User: The target is acyl carrier protein, and the binder is an antibody Fv, numbered sequentially along each chain.

Target sequence: MSAAEIKDKVYDIIVSKMGVNKDQIKPESKFADDLGADSLDTVELIMELENEFGVQIPDEDAEKIGTVQQAIDYIVNKKVS

Starting design: VH: QVQLVQSGAEVKKPGASVKVSCKASGYTFTDSKIHWVRQAPGQGLEWMGRINAKNGVTKYAPRLQDRVTMTRDTSTSTVYMELSSLRSEDTAVYYCARGLRGRSPSMDVWGQGTTVTVSS VL: DVVMTQSPLSLPVTLGQPASISCKSSQSFSLLGVESSVNWFQQRPGQSPRRLIYKNSNRDSGVPDRFSGSGSGTDFTLKISRVEAEDVGVYYCMQEQPTQATFGQGTRLEIK

All structures and binding outcomes here are computed predictions, not measurements.

Tell me what heavy R50I with light L32I/Q97L does to affinity.

Model: It sharply lowers predicted affinity. Heavy Arg50 in CDR-H2 forms salt bridges with target Asp38 and Asp41. Light Leu32 in CDR-L1 nestles among target Phe31, Thr42, Leu45, Ile46 and Ile65, and the backbone of light Gln97 in CDR-L3 hydrogen-bonds to target Ser39. The mutant cannot be placed reliably. Losing the salt bridges is a plausible cause, but no mutation is isolated.

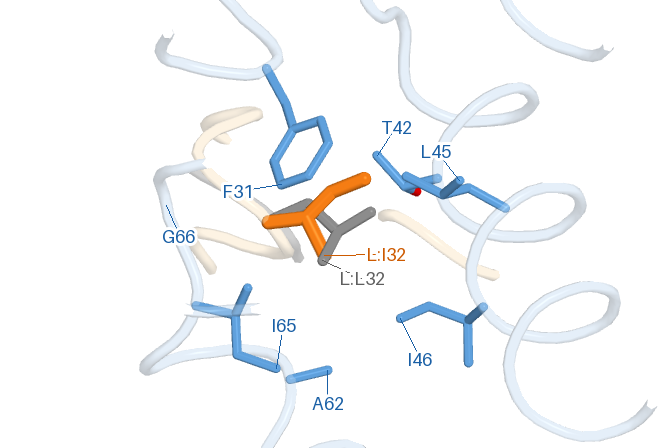
Light L32I near target Phe31, Leu45 and Ile65, with the old side chain gray, the new one orange and target residues blue. These views use one predicted model apiece and draw its polar contacts as dashes; the text goes by what most predictions agree on, which may be fewer bonds.

User: Assess whether heavy R50G with light L31E is likely to gain or lose affinity.

Model: It is predicted to lose a great deal, and no dependable complex emerges. Glycine removes the heavy Arg50 salt bridges, while glutamate replaces light Leu31, a CDR-L1 residue lying against target Thr42 and Asp59. Both make the binder more negative, which probably suits this acidic surface poorly.

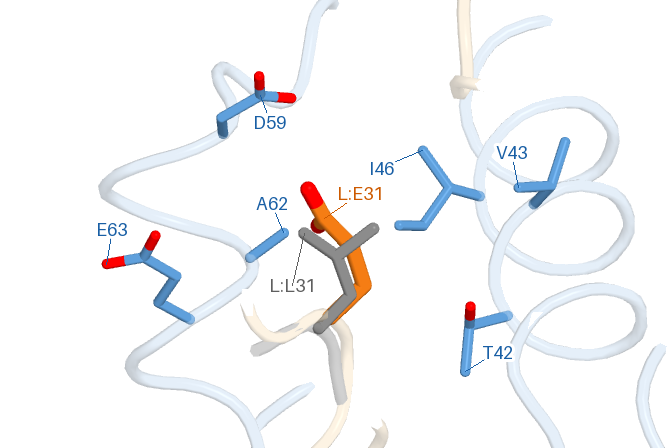
Light L31E beside target Thr42, Ile46 and Asp59.

User: How would you characterise the impact of heavy R50W/N52F on the bound state?

Model: The modelled bound state is strongly destabilised. Tryptophan cannot replace the charge pairing of heavy Arg50, and its CDR-H2 neighbour Asn52 only grazes target Met18 to begin with. The mutant's placement is too uncertain to say where either ring goes.

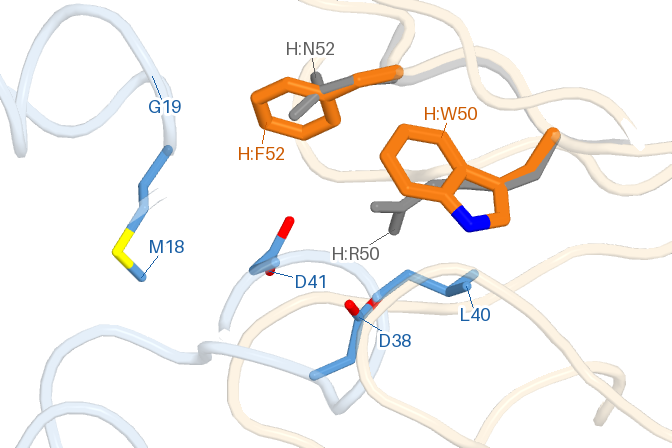
Heavy R50W/N52F overlaid on the earlier pose, near target Met18, Asp38 and Asp41.

User: Is light L32Y neutral as far as binding goes?

Model: No, it is predicted to be very detrimental. Light Leu32 occupies a largely hydrophobic pocket while its backbone hydrogen-bonds to that of target Ala62. Tyrosine alone is enough to leave no convincing binding mode, suggesting that the pocket rejects a larger ring with a polar tip.

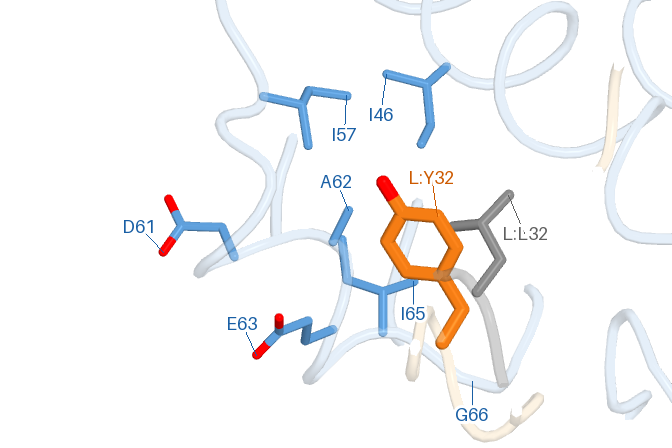
Light L32Y overlaid on the earlier pose, near target Ile46, Ala62 and Ile65.

User: Can heavy R101I out-bind the starting design?

Model: Yes, it is predicted to. Heavy Arg101 in CDR-H3 hydrogen-bonds to the backbone of target Met18, whereas isoleucine merely brushes target Met18 and Gly19. Giving up a hydrogen bond does not explain the gain. This mutant becomes the working design.

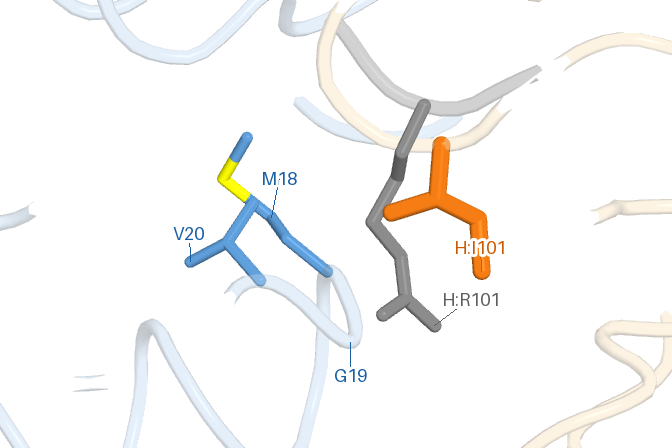
Heavy R101I near target Met18 and Gly19, with the old binder overlaid on the new pose.

User: True or false: light S30K/E96L would outperform the working design.

Model: True, its computed binding is better. Light Glu96 in CDR-L3 holds a negative charge close to target Asp38. Leucine rests against that aspartate instead and keeps the backbone hydrogen bond to target Ser39. Light position 30 in CDR-L1 only skims target Glu63, as serine or lysine. Relief of repulsion is a reasonable explanation, though this pair cannot separate the effects. Both mutations carry forward.

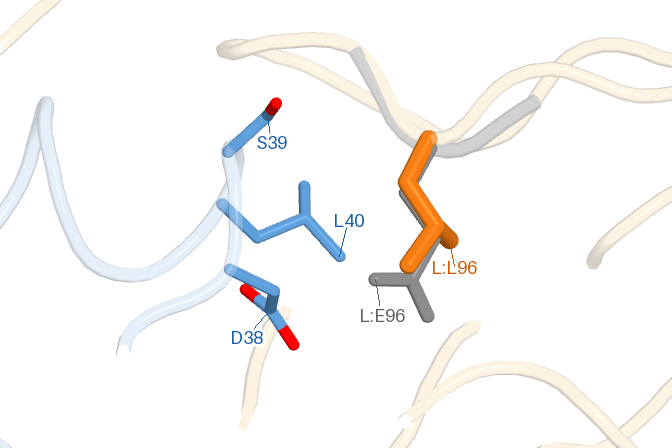
Light E96L beside target Asp38, Ser39 and Leu40.

User: Tell me what light T99S does to affinity.

Model: It lowers predicted affinity greatly. This CDR-L3 residue makes only glancing contact with target Leu40, before and after, so the contacts do not explain why losing a methyl group costs so much. Light Thr99 stays.

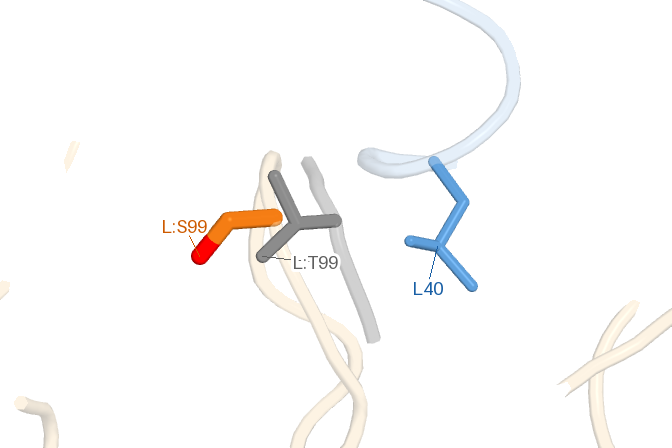
Light T99S beside target Leu40.

User: Is light L32F/V34L likely to gain or lose affinity?

Model: It is expected to lose affinity. Light Phe32 stays in the pocket, adding packing against target Leu49 and Ala62 but losing it against Thr42. Light Leu34, also in CDR-L1, meets target Ala32, Ala37, Asp38 and Thr42, just as valine does. The larger side chains may fit less comfortably, though either could be responsible.

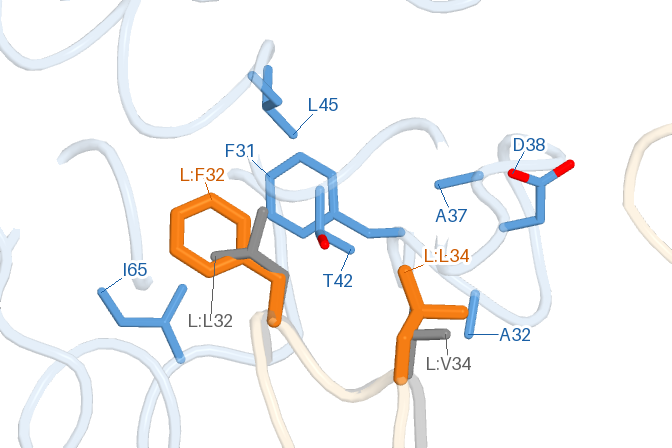
Light L32F/V34L among target Phe31, Ala37, Thr42 and Leu45.

User: How does heavy R50Q/G102H with light T99W affect the bound state?

Model: It is greatly destabilised in the prediction. Heavy Gln50 loses the salt bridges and hardly reaches target Leu40, which arginine lies against. In CDR-H3, heavy Gly102 grazes target Gly36, while histidine finds no lasting partner. Light Trp99 gains contact with target Val43, but that does not rescue the mutant. The missing charge is again a suspect, alongside the change at sensitive light position 99.

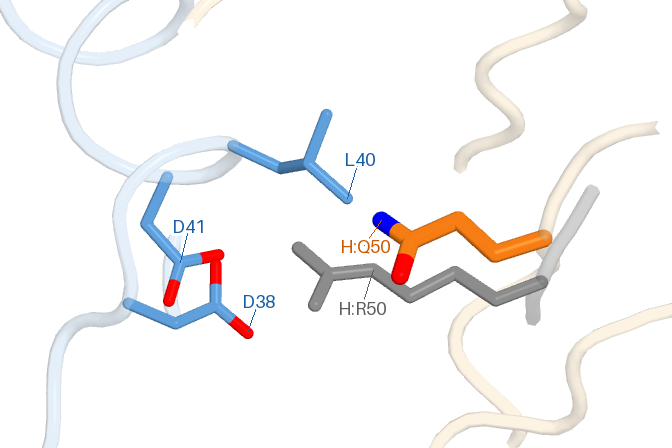
Heavy R50Q beside target Asp38, Leu40 and Asp41.

User: Is light L32V/P98W a neutral change?

Model: No, predicted binding is far weaker, with no trustworthy pose. Valine may be too short for the pocket that light Leu32 fills. Tryptophan may also disturb CDR-L3, where the rigid light Pro98 sits against target Val43. Neither mutation is kept.

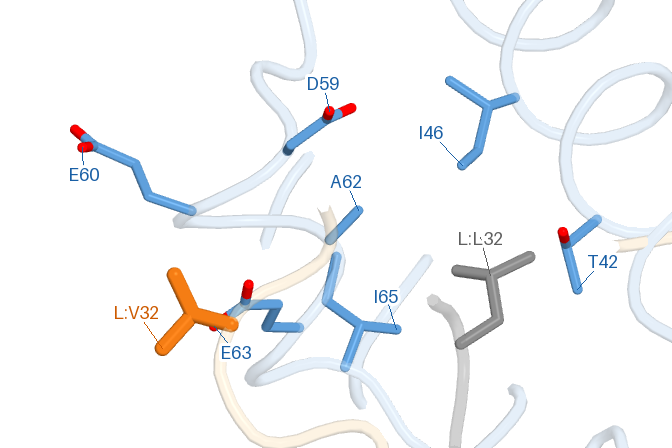
Light L32V overlaid on the earlier pose, near target Thr42, Ile46 and Ile65.

User: Can heavy K33Y out-bind the working design?

Model: No, it is predicted to fall short. Heavy Lys33 in CDR-H1 forms salt bridges with target Asp38 and Asp41, while tyrosine offers only a hydrogen bond to the latter. A neutral donor appears to be a poor substitute for a positive charge beside these carboxylates.

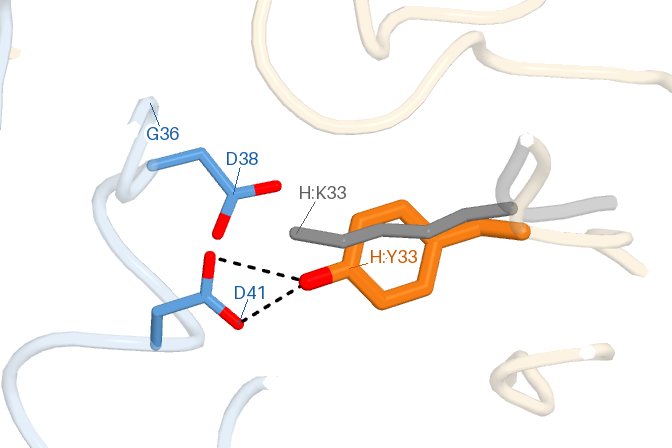
Heavy K33Y near target Gly36, Asp38 and Asp41.

User: True or false: heavy V57S with light L31K/Q97L would outperform the working design.

Model: False, it is expected to underperform badly. Light Lys31 forms salt bridges with target Glu50 and Asp59, replacing leucine's packing against target Thr42, Ile46 and Asp59. However, the pose shifts: heavy Arg50 loses its bridge to target Asp38, and both it and heavy framework Trp47 come away from target Leu40. Heavy position 57 in CDR-H2 and light position 97 remain marginal contacts. The new charge pairs seem not to repay what is lost elsewhere.

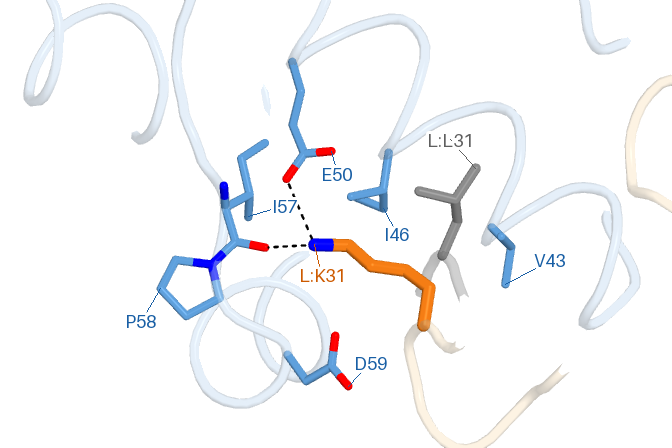
Light L31K near target Val43, Glu50 and Asp59, with the old binder overlaid on the new pose.

User: Tell me what heavy K54Q with light V34F/Q97V does to affinity.

Model: It lowers computed affinity. In CDR-H2, heavy Gln54 still touches target Gly19 but lacks lysine's hydrogen bonds to that residue's backbone and to target Asn21. Light Phe34 adds contact with target Phe31 and Ser39, light Leu96 gains target Leu40, and light position 97 stays peripheral. Lost hydrogen bonds or crowding by the ring could outweigh the extra packing.

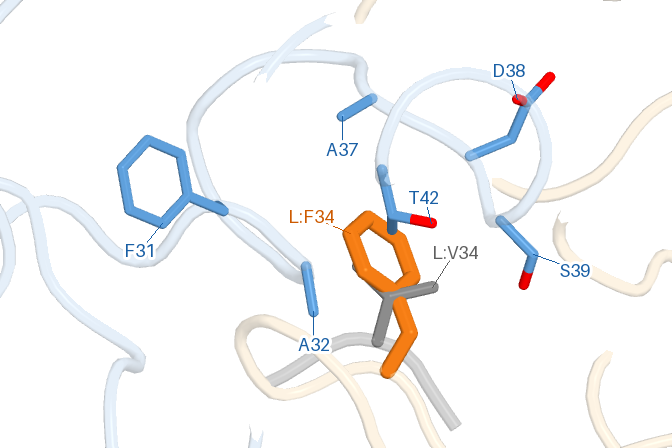
Light V34F among target Phe31, Ala37, Ser39 and Thr42.

User: Assess whether heavy I101T with light Q100L is likely to gain or lose affinity.

Model: A large loss is predicted. Heavy Ile101 lightly touches target Leu35 and Gly36 in the working design, and threonine brushes only the glycine. Light position 100 in CDR-L3 skims target Leu40 either way. Heavy Pro105 also loses contact with target Asp38, but these small differences do not account for such a drop.

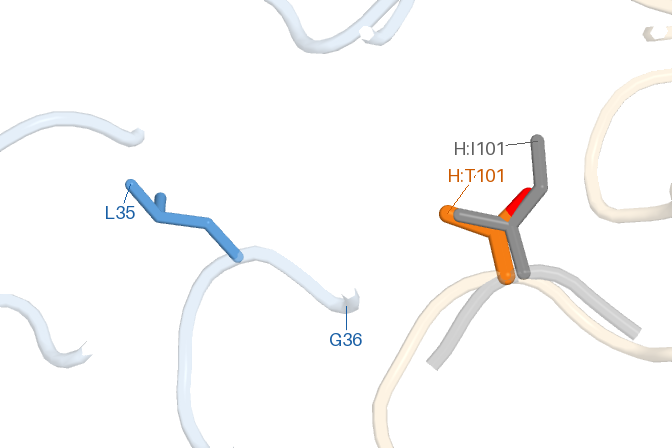
Heavy I101T beside target Leu35 and Gly36.

User: How would you characterise the impact of light K30S on the bound state?

Model: The modelled bound state is essentially unaltered. Serine, like lysine, only just reaches target Glu63. Because this reverses half of light S30K/E96L at no clear cost, it points to E96L as the source of that gain. The working design keeps light Lys30.

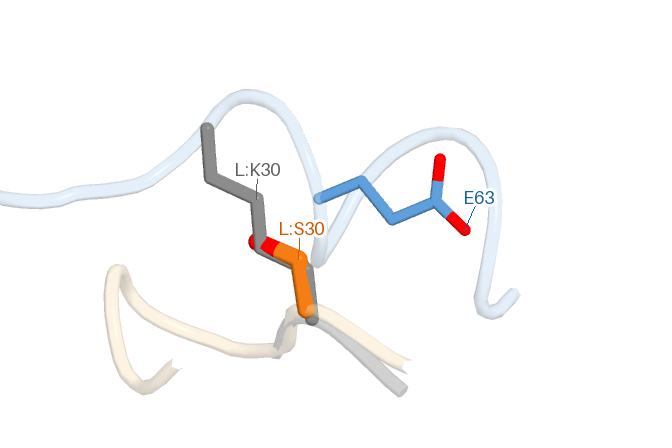
Light K30S beside target Glu63.

User: Is heavy I101P with light G33H/V34I neutral for binding?

Model: No, it is predicted to be beneficial. Heavy Pro101 settles against target Gly36, whose backbone now accepts a hydrogen bond from heavy Lys33. In CDR-L1, light His33 trades glycine's backbone hydrogen bond with target Ile65 for a bond to the backbone of target Lys64, and lies along target Lys64, Ile65 and Gly66. Light Ile34 keeps valine's contacts and adds target Ser39.

Elsewhere, light Lys30 closes on target Glu63, while heavy Lys59 and Pro105 lose their packing against target Leu40 and Asp38, respectively. A closer fit to the target's loops may explain the gain, but no single mutation can take the credit. All three join the working design.

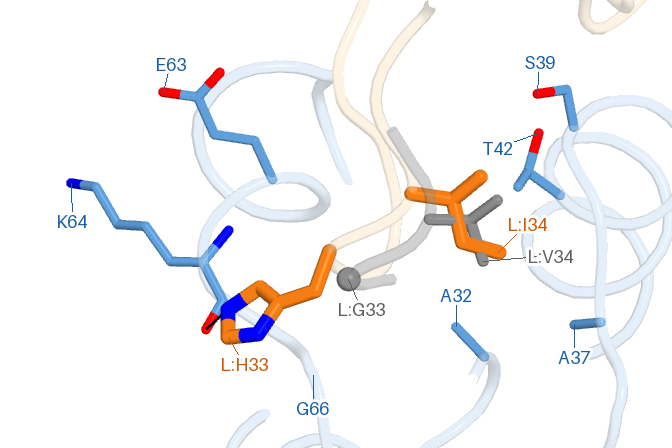
Light G33H/V34I near target Ala37, Ser39, Lys64 and Gly66.

User: Can light F29R out-bind the working design?

Model: No, its predicted binding falls far short. Light Phe29 in CDR-L1 rests on target Ser39, whereas arginine makes no consistent contact. Its neighbours suffer too: light Lys30, Leu32 and Ile34 lose their packing against target Glu63, Leu45 and Ser39, respectively. The ring probably helps hold the whole loop in position.

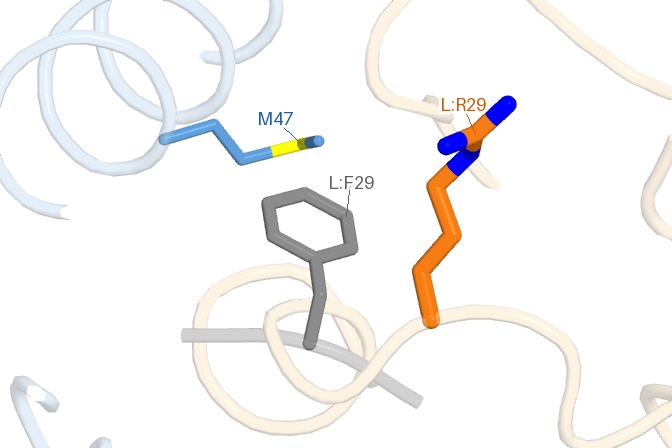
Light F29R with target Met47, the old binder overlaid on the new pose.

User: True or false: heavy K33Y with light L32I/P98M would outperform the working design.

Model: False, it is predicted to bind far worse, and its placement is unresolved. The mutations remove the charge of heavy Lys33, change the branching of pocket-filling light Leu32, and replace light Pro98 beside target Val43. Heavy K33Y is already unfavourable alone, and the other two may add to the damage.

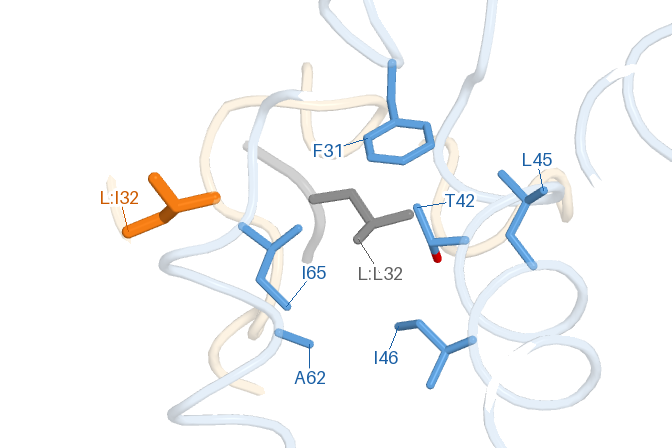
Light L32I overlaid on the earlier pose, among target Phe31, Leu45, Ile46 and Ile65.

User: Which design comes out best overall?

Model: The working design carrying heavy R101P and light S30K/G33H/V34I/E96L. It is predicted to bind far better than the start, with a confidently modelled interface.

Final sequence: VH: QVQLVQSGAEVKKPGASVKVSCKASGYTFTDSKIHWVRQAPGQGLEWMGRINAKNGVTKYAPRLQDRVTMTRDTSTSTVYMELSSLRSEDTAVYYCARGLPGRSPSMDVWGQGTTVTVSS VL: DVVMTQSPLSLPVTLGQPASISCKSSQSFKLLHIESSVNWFQQRPGQSPRRLIYKNSNRDSGVPDRFSGSGSGTDFTLKISRVEAEDVGVYYCMQLQPTQATFGQGTRLEIK

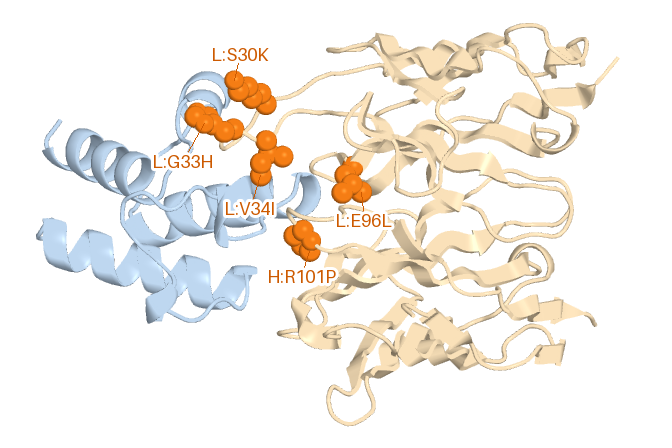
The whole final complex, with the target pale blue, the binder pale orange and side chains that differ from the start as orange spheres.

User: What does this target want from a binder?

Model: The predictions favour positive side chains at heavy 33 and 50, facing target Asp38 and Asp41, and an uncharged residue such as leucine at nearby light 96. Every mutant replacing heavy Arg50 fares far worse, although none changes it alone.

They also favour a mostly hydrophobic CDR-L1: light Phe29 supporting the loop, Leu31 against the helix bearing target Thr42 and Ile46, and Leu32 in the adjoining pocket. No mutant with isoleucine, valine, phenylalanine or tyrosine in that pocket keeps pace. Light His33, light Ile34 and heavy Pro101 are favoured as a group. Heavy Trp47 and light Pro98 supply nonpolar cover for target Leu40 and Val43, and light Thr99 is worth keeping despite its slight contact. Light 30 accepts serine or lysine.

The predictions argue against acidic residues near the target's aspartates, aromatic rings in the light Leu32 pocket, and new contacts that come at the expense of the salt bridges to target Asp38 and Asp41.